The target is an HxlR family transcriptional regulator from Actinomycetes, and the binder is a nanobody.

Target sequence: MILREAFSGTTRFADFRAALGVAPDVLSSRLAMLVDAGVLEKQPYREPGARVRDSYHLTPAGTELQVMLGALQQWGDDHRPCPPGPTIVRRTADGRPVHVGFVDDEGREVPRDGVEFIRTATYPS

Starting nanobody, which is the first reference, numbered sequentially like the target: QVQLQESGGGLVQAGGSLRLSCAASGSVFGIISAGWYRQAPGKQREFVAISFLFFEYYAGSVKGRFTISRDNAKNTVYLQMNSLEPEDTAVYYCNVDVLFTDYWGQGTQVTVSA

This is the structural model for those sequences.
């Protein structure tokens, strides 16, 4: 919920509340948790004639969660579709659809059957 | 599409313990976050605990006494409440995010007698 809005550029409490429709105490506690986890960080701002307030911004670590949540959304859209359809889609800036996948160290997409998950020495017995 | 049922509330003496459960049923694949909130008579609902992925966060008043946990195989969220105080008396609600949709339970009463 909150992270979906944050990835869309939402930073202010009132804008989160308007977009999500959640109770203010629920929104406040979830934002506080994301700040504590290092996913968001607070930045102060002030509009003319108003008191200083916090805005909430994705950290570099927080932006990396976009791919993980996008993968979950992609799987849910494909295998657990909800009518009338997804409320958010993933596109490039010029409107092309995107999907979540694996890329190698040269930035090339690797098909799923080309990826092996190999146990390391730290794998629990 | 998802229904939440809290259980485990009841009457307990100060210093005692309770474990609350919140069982999710229905289309429950992909619980992203789970949390507990409480509301005492005549007071605003307040945050207690939240679990998001592998992060946990607690209200200052319960930190060190309460523990949130999940059993993903059972689609159940727990709140272990130790060293209970009369000020912990409230209706406890669970809240979960399943595939970006929030759901609420109906609440379970916890009463801590002096």
């Amino acid at each position: 919920m909150i992270l979906r809005e944050a990835f869309s550029g939402t930073t202010r409490f009132a804008d989160f509340r308007a977009a999500l429709g959640v109770a203010p105490d629920v929104l406040s506690s979830r934002l506080a948790m994301l700040v504590d986890a290092g996913v968001l960080e607070k930045q102060p701002y002030r509009e003319p004639g108003a008191r200083v307030r916090d805005s909430y911004h994705l950290t570099p670590a927080g932006t990396e969660l976009q791919v993980m949540l996008g993968a979950l959304q992609q799987w849910g859209d494909d295998h657990r579709p909800c009518p009338p359809g997804p409320t958010i889609v993933r596109r490039t800036a010029d409107g092309r659809p995107v999907h979540v996948g694996f890329v190698d160290d040269e930035g090339r997409e690797v098909p799923r059957d080309g990826v092996e998950f190999i146990r390391t020495a730290t794998y629990p017995s | 599409q998802v229904q939440l049922q809290e259980s485990g509330g009841g009457l307990v003496q100060a210093g005692g313990s309770l474990r609350l459960s919140c069982a999710a049923s229905g289309s429950v694949f992909g619980i992203i976050s789970a949390g507990w909130y409480r509301q005492a008579p005549g007071k605003q609902r307040e945050f207690v605990a939240i679990s998001f992925l592998f992060f946990e966060y607690y209200a200052g008043s319960v930190k060190g006494r309460f523990t949130i946990s999940r059993d993903n195989a059972k689609n159940t969220v727990y709140l272990q409440m130790n060293s209970l105080e009369p000020e912990d008396t409230a209706v406890y609600y669970c809240n979960v995010d399943v595939l970006f949709t929030d759901y609420w339970g109906q609440g379970t009463q916890v009463t801590v007698s002096a």

The structures are computed models, and whether a swap strengthened, weakened or preserved binding was also judged by computation, not measured.

## Y57V with F100S

The first design made two swaps. In CDR2, Y57 became V; it had packed against the target's A32, M33 and D36. In CDR3, F100 became S; it had rested on the target's L69 and Q73. The pair was predicted to bind worse, so the reference stayed as it was. Neither new side chain was placed with confidence, so there are no new contacts to read. Both swaps gave up a large aromatic ring for something small, which may be the reason, but the two cannot be separated here.

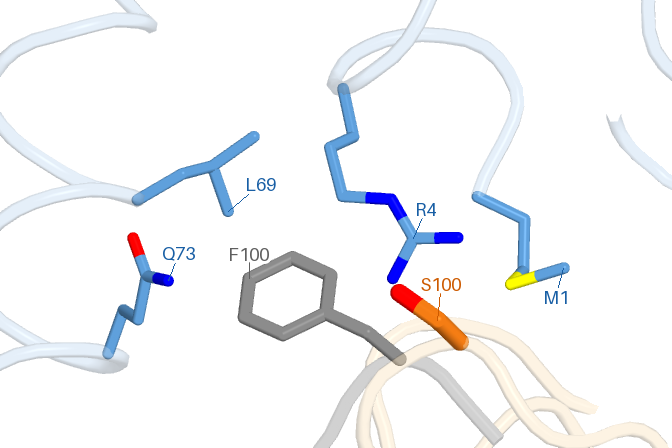
The F100S swap laid onto the earlier design's pose, with the old side chain in gray, the new one in orange and the target's M1, R4, L69 and Q73 in blue. These views use one predicted model apiece and draw its polar contacts as dashes; the description keeps to bonds found in a majority of the models.

## F55Y

Next came F55Y, also in CDR2. F55 had packed on the target's A37 and little else. The predicted effect was positive, and Y55 was carried into the reference. The new side chain packed on M33, D36 and A37, and it hydrogen-bonded to D36 at both that residue's backbone and its side chain. The only chemical difference is a hydroxyl group, so a polar group meeting an acidic residue is the likely source of the gain.

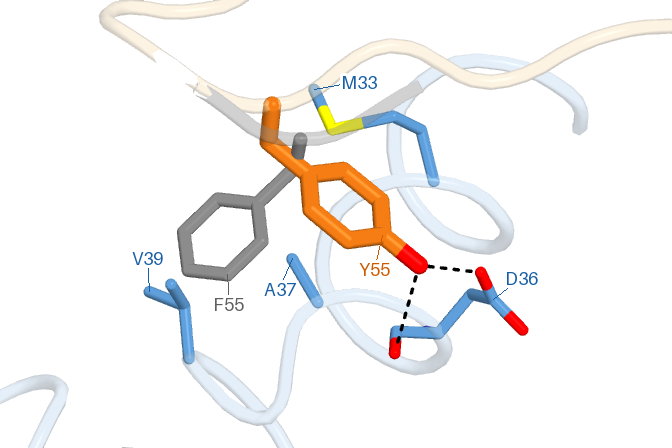
The F55Y swap beside the target's M33, D36, A37 and V39.

## Y55G with F100M

This design changed Y55 to G and F100 to M. Y55 had the D36 hydrogen bonds just described, plus packing on M33 and A37. F100 now packed on the target's M1, R4, L69 and Q73, and its backbone hydrogen-bonded to R4. Predicted affinity was much lower, and the reference was kept. The model gave no reliable placement for either new residue. Glycine has no side chain with which to replace tyrosine's contacts, which probably hurt, though the share owed to F100M is unknown.

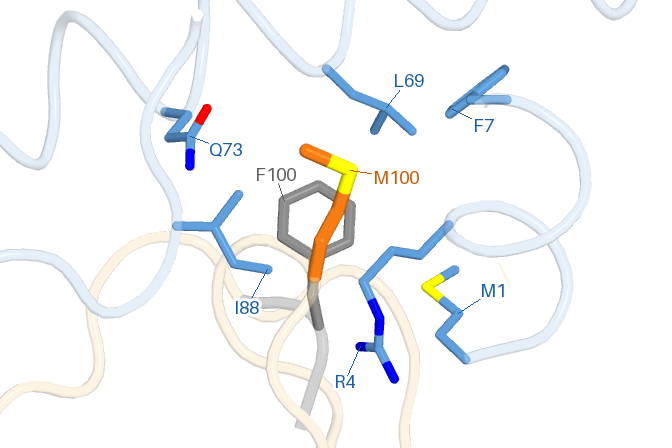
The F100M swap with the target's M1, R4, F7, L69, Q73 and I88.

## G30F

In CDR1, G30 became F. The glycine had made only marginal contact with the target's L72. This swap was expected to enhance affinity, and F30 joined the reference. The new ring packed on L72, and I50 picked up a contact with the target's R30. There were costs: I32 lost L69, F52 lost L65 and L99 lost L72. On balance, adding a hydrophobic side chain next to a leucine seems to have outweighed them.

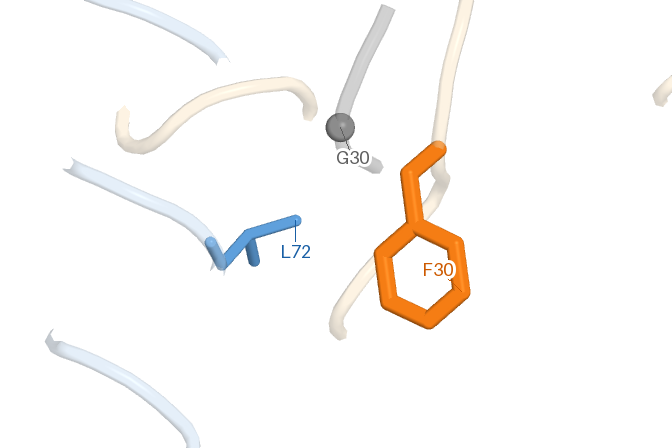
The G30F swap beside the target's L72.

## Y57L with N95I

Here Y57, still packed on A32, M33 and D36, became L. In CDR3, N95, which hydrogen-bonded to the target's R30, became I. The design was predicted to bind far worse, and the reference did not change. Neither replacement had a trustworthy pose. Isoleucine's side chain cannot hydrogen-bond, so losing the link to R30 is one plausible cost. Losing the tyrosine is another, and this pair does not tell them apart.

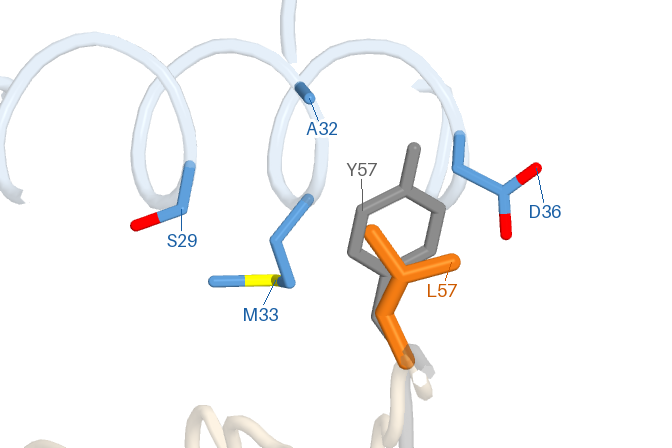
The Y57L swap with the target's S29, A32, M33 and D36.

## I50V

I50 sat in CDR2, packed on the target's S29, R30 and M33. The swap to V removed just one carbon. Even so, it was expected to reduce affinity, and I50 stayed. V50 kept only M33. Elsewhere, F29 lost L72, I32 lost M1, and Y37 lost its hydrogen bond to S29. The shorter side chain probably filled the space less well.

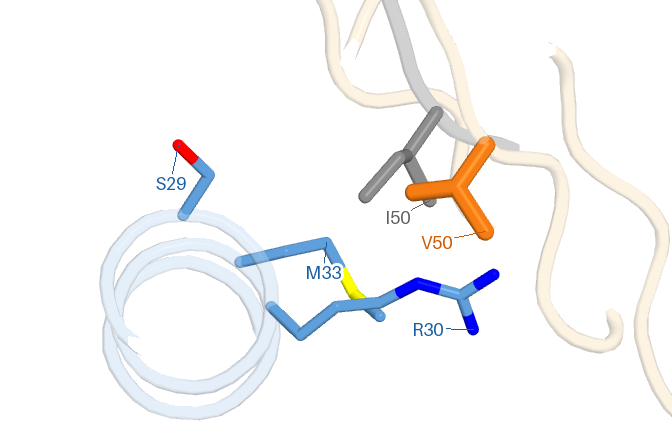
The I50V swap with the target's S29, R30 and M33.

## Y55L

Now a single swap at position 55, from Y to L. The tyrosine packed on M33, D36 and A37 and hydrogen-bonded to D36. The predicted effect was negative, so Y55 was retained. L55 touched only A37. Leucine is hydrophobic and cannot hydrogen-bond through its side chain, so the loss of the polar link to D36 is a reasonable explanation, along with the reduced packing.

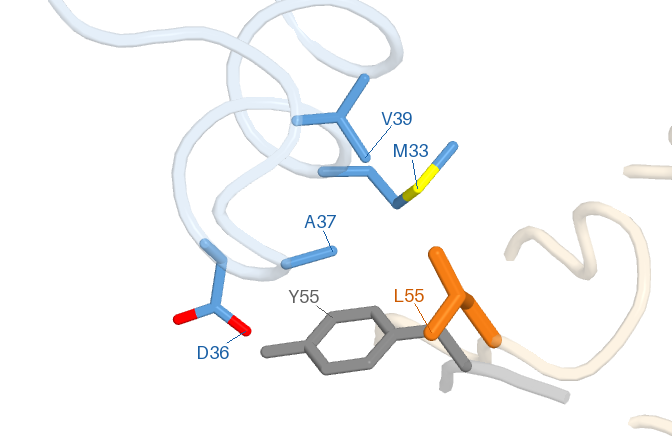
The Y55L swap with the target's M33, D36, A37 and V39.

## D97E with F100H

This design made two swaps in CDR3. D97 had made only slight contact with the target's M1, while F100 packed on M1, R4 and Q73. They became E and H. Together they were predicted to bind better, and both entered the reference. E97 packed on M1 and R30, while H100 packed on R4 and hydrogen-bonded to it. The longer acidic side chain could reach toward a basic arginine, and histidine brought a polar ring to another. Either could have helped; the pair does not say which.

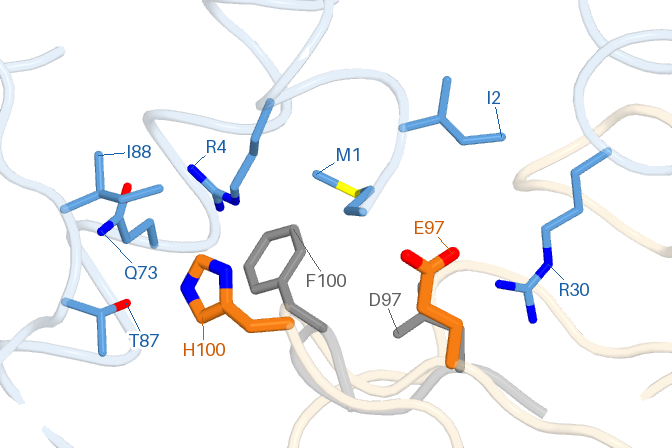
The D97E and F100H swaps with the target's M1, I2, R4, R30, Q73, T87 and I88.

## F29I with Y57H

In CDR1, F29 became I; it had packed on the target's L72, W75 and G76. In CDR2, Y57 became H, starting from its usual contacts with A32, M33 and D36. Predicted affinity was far lower, and the reference stood. I29 packed on W75 and R80 but lost L72 and G76. H57 still packed on M33 and D36 and hydrogen-bonded to D36, but it lost A32, and I50 lost S29. Both new side chains are smaller than the old ones, so poorer packing is the likely theme, with the blame undivided.

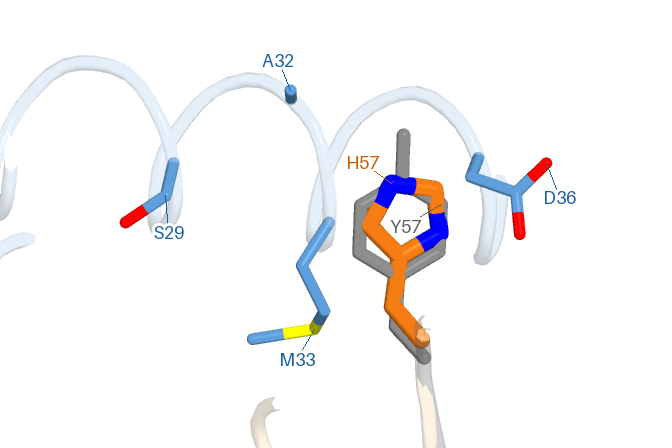
The Y57H swap with the target's S29, A32, M33 and D36.

## I32Y with L53F

I32, in CDR1, packed on the target's M1. L53, in CDR2, packed on M68. They became Y and F. The pair was expected to enhance affinity, and both were carried forward. Y32 packed on M1 and L72 and hydrogen-bonded to R4. F53 packed on M68, L69 and L72. E97 also gained a hydrogen bond to the backbone of M1. Larger aromatic side chains covered more of a greasy patch, which probably helped, though neither swap was tested alone.

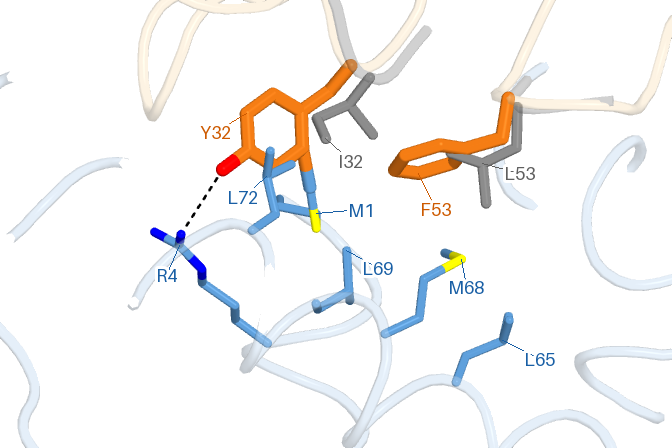
The I32Y and L53F swaps with the target's M1, R4, L65, M68, L69 and L72.

## Y55I

Position 55 came up in the updated reference, this time from Y to I. The tyrosine still had its D36 hydrogen bonds and its packing on M33, D36 and A37. Predicted affinity was essentially unchanged, and Y55 was kept. I55 packed on M33 and A37 but lost every contact with D36. The contacts alone don't explain why that loss cost so little; perhaps the retained hydrophobic packing made up for it.

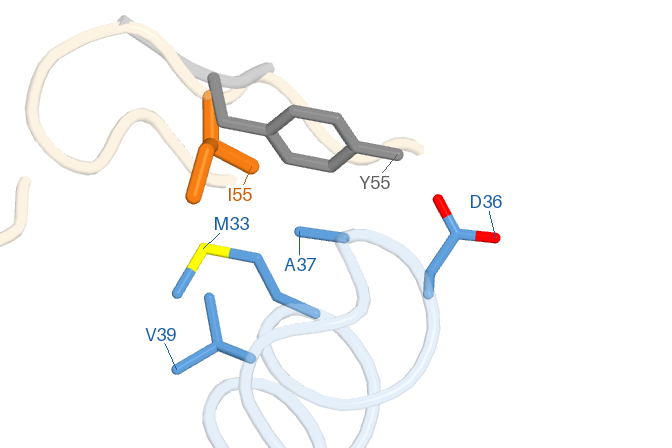
The Y55I swap with the target's M33, D36, A37 and V39.

## F52L with Y57I

F52 packed on the target's L3, M33 and L34, and Y57 on A32, M33 and D36. They became L and I. The design was predicted to bind much worse, and the reference was unchanged. No dependable pose came back for either residue. Two aromatic rings were exchanged for smaller aliphatic groups, so lost packing is a fair guess, but not one that can be assigned to either position.

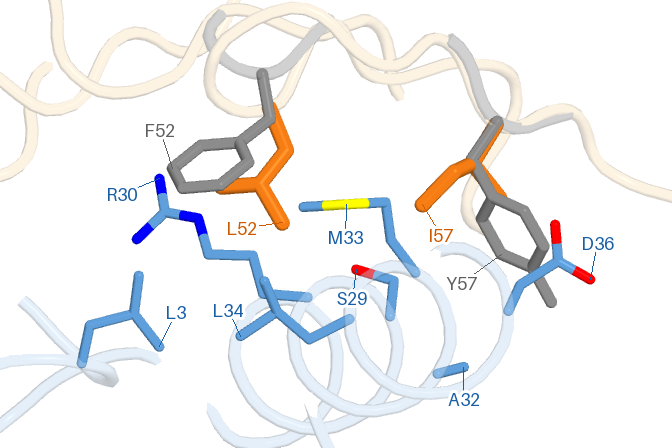
The F52L and Y57I swaps laid onto the earlier design's pose, with the target's L3, S29, R30, A32, M33, L34 and D36.

## F52Y with Y57R

The same two positions changed differently here: F52 to Y, and Y57 to R. The old contacts were those just described. The predicted effect was strongly negative, so both original residues remained. Y52 kept L3, M33 and L34. R57 kept A32 and M33 but lost D36, and Y55 lost its hydrogen bond to D36's backbone. S33 gained a hydrogen bond to the target's R30, and F53 gained M1. The disturbance around D36 may matter most, but this pair leaves the cause open.

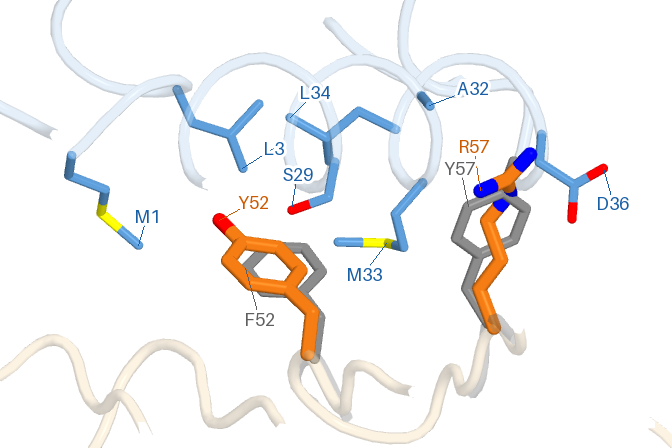
The F52Y and Y57R swaps with the target's M1, L3, S29, A32, M33, L34 and D36.

## Y57R

This design made the Y57R swap alone, with F52 in place. Y57 packed on A32, M33 and D36. Predicted affinity was far lower, and Y57 stayed. Yet R57 held all three packing contacts and added a salt bridge with D36; the only listed loss was I50's contact with S29. So the contacts don't account for the size of the drop. One possibility is that the new charge did not make up for the lost aromatic ring.

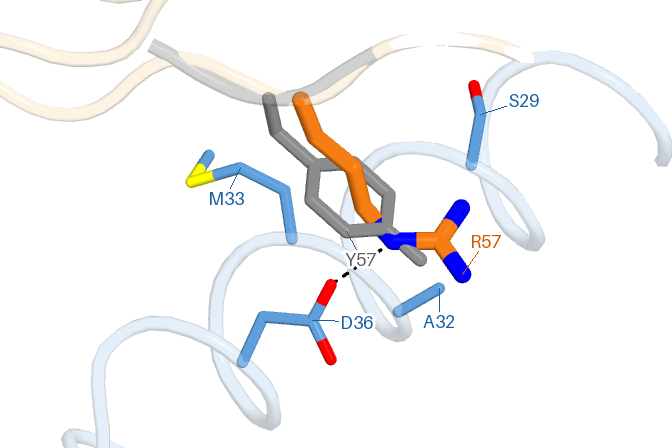
The Y57R swap with the target's S29, A32, M33 and D36.

## I50F

I50, packed on the target's S29, R30 and M33, became the larger F. The swap was predicted to bind far worse, and I50 was retained. F50 kept R30 and M33 but lost S29. Y32 gained L69, while F29 lost L72. The ring was probably too bulky for the space that isoleucine filled.

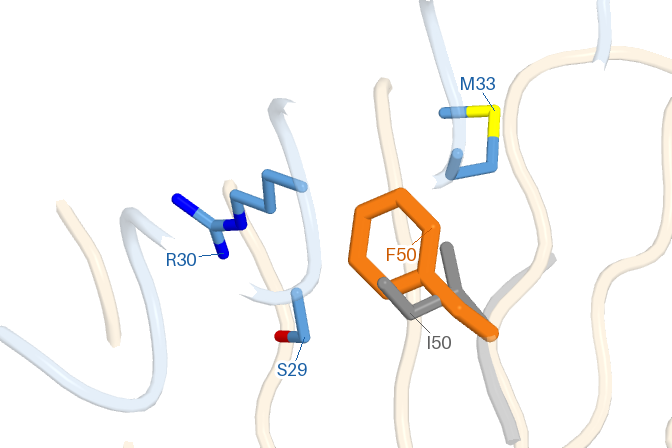
The I50F swap with the target's S29, R30 and M33.

## I50N with Y57H

I50 became N and Y57 became H, each starting from the contacts already described. The pair was expected to reduce affinity sharply, and the reference held. Neither new residue was confidently placed. Asparagine puts a polar group where a hydrophobic one had packed, a likely cost, but Y57H changed as well and the effects cannot be divided.

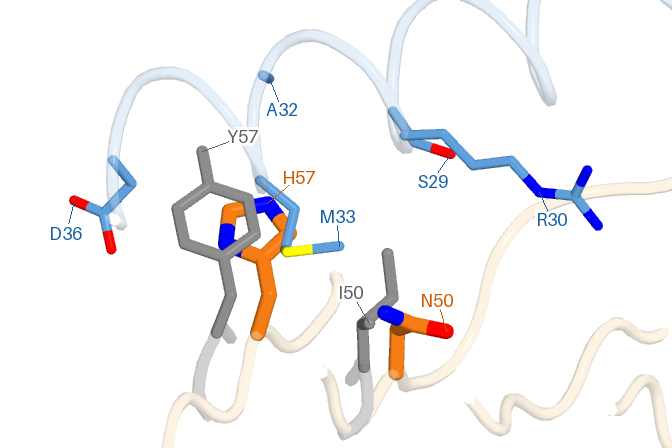
The I50N and Y57H swaps with the target's S29, R30, A32, M33 and D36.

## F29K

F29 now packed on the target's L72, W75, G76 and R80. The swap replaced it with K. The predicted effect was close to nil, and F29 was kept. K29 lost L72, W75 and G76, but it packed on R80 and C82 and hydrogen-bonded to R80's backbone. The new polar contact may have offset the lost hydrophobic ones.

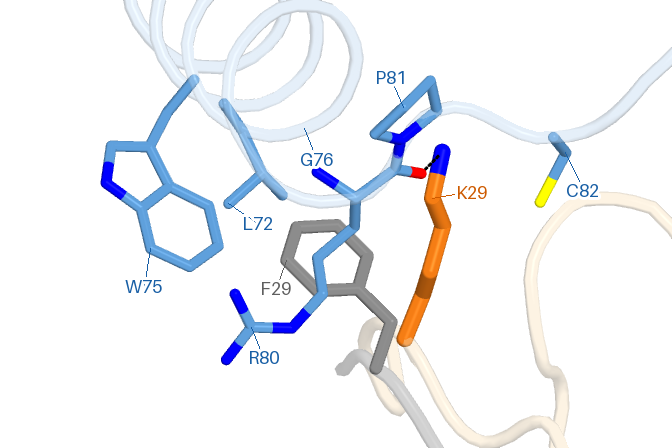
The F29K swap with the target's L72, W75, G76, R80, P81 and C82.

## Y32H with E97V

Y32 packed on the target's M1 and L72 and hydrogen-bonded to R4. E97 packed on M1 and R30, formed a salt bridge with R30 and hydrogen-bonded to M1's backbone. They became H and V. The design was predicted to bind worse, so neither was adopted. H32 kept its packing but lost R4, and V97 was left with a faint contact to R30. Valine has no charge to pair with arginine, a probable part of the loss, though Y32H may have contributed.

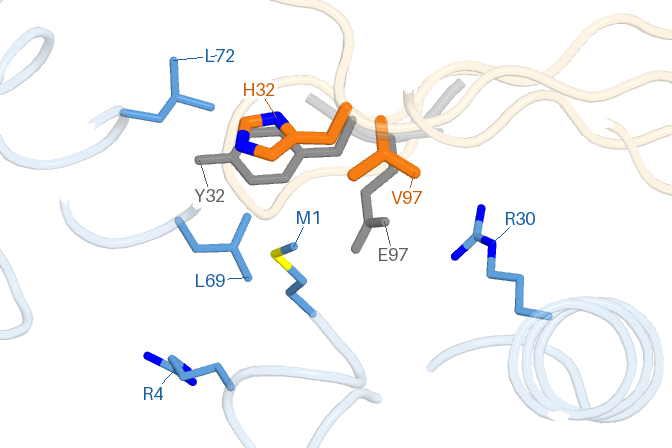
The Y32H and E97V swaps with the target's M1, R4, R30, L69 and L72.

## H100M

H100 packed on the target's R4 and hydrogen-bonded to it. This design swapped it for M. Predicted affinity was much lower, and H100 remained. M100 packed on M1 and R4 without the hydrogen bond. L99 gained R80, but F29 lost G76 and R80, and F30 lost L72. Losing the polar link to R4 is a likely cause, perhaps along with the loosened CDR1 contacts.

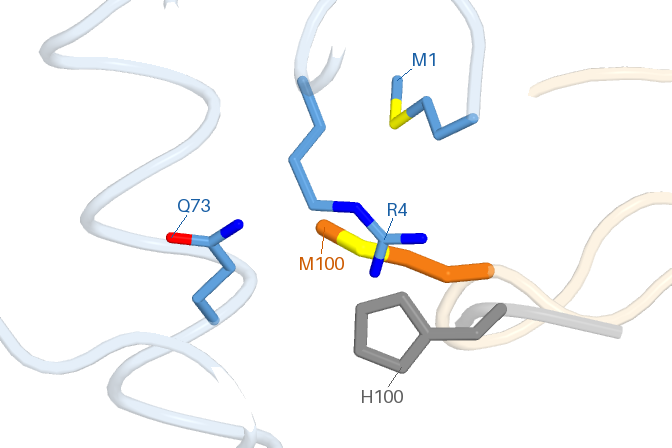
The H100M swap, with the old binder laid onto the new pose, and the target's M1, R4 and Q73.

## Where the reference ended up

The best design carried G30F, I32Y, L53F, F55Y, D97E and F100H, and its predicted affinity was far higher than the starting nanobody's. Confidence in its modelled interface was moderate.

Final sequence: QVQLQESGGGLVQAGGSLRLSCAASGSVFFIYSAGWYRQAPGKQREFVAISFFFYEYYAGSVKGRFTISRDNAKNTVYLQMNSLEPEDTAVYYCNVEVLHTDYWGQGTQVTVSA

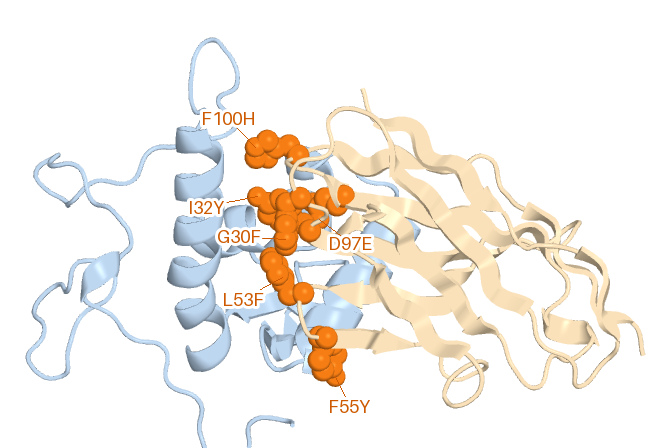
The whole final complex, with the target in pale blue, the binder in pale orange and the side chains that differ from the start as orange spheres.

## What this target wants from a binder

The predictions favor a broad hydrophobic surface with a few well-placed polar groups. In CDR1 and CDR2, F30, Y32 and F53 covered the target's M1, M68, L69 and L72. F30 earned its place alone; Y32 and F53 arrived together, so their shares are unknown. Position 29 was more tolerant, since lysine did about as well as phenylalanine.

At position 50, the predictions favor isoleucine: valine was predicted worse and phenylalanine far worse. Keep Y57 too. Arginine alone was strongly unfavorable there despite its salt bridge, and every other replacement came in a losing pair. F52 is best left alone, though its changes were never separated from those at Y57. At position 55, tyrosine improved on phenylalanine, leucine was worse, and isoleucine was about equal in a later reference, so the hydrogen bonds to D36 look useful but not essential.

In CDR3, the target's arginines call for acidic or hydrogen-bonding partners. H100 faced R4, and replacing it with methionine was strongly unfavorable. E97 and N95 faced R30, but the evidence for them comes only from paired swaps. D102 with R30, and R45 with the target's D25, formed modelled salt bridges that were never tested; keeping them is the cautious choice.

What to avoid, then, is trimming the aromatic residues of CDR2, resizing I50, or placing purely hydrophobic side chains opposite R4 and probably R30. And a new contact, even a salt bridge, is no guarantee of a better predicted binder.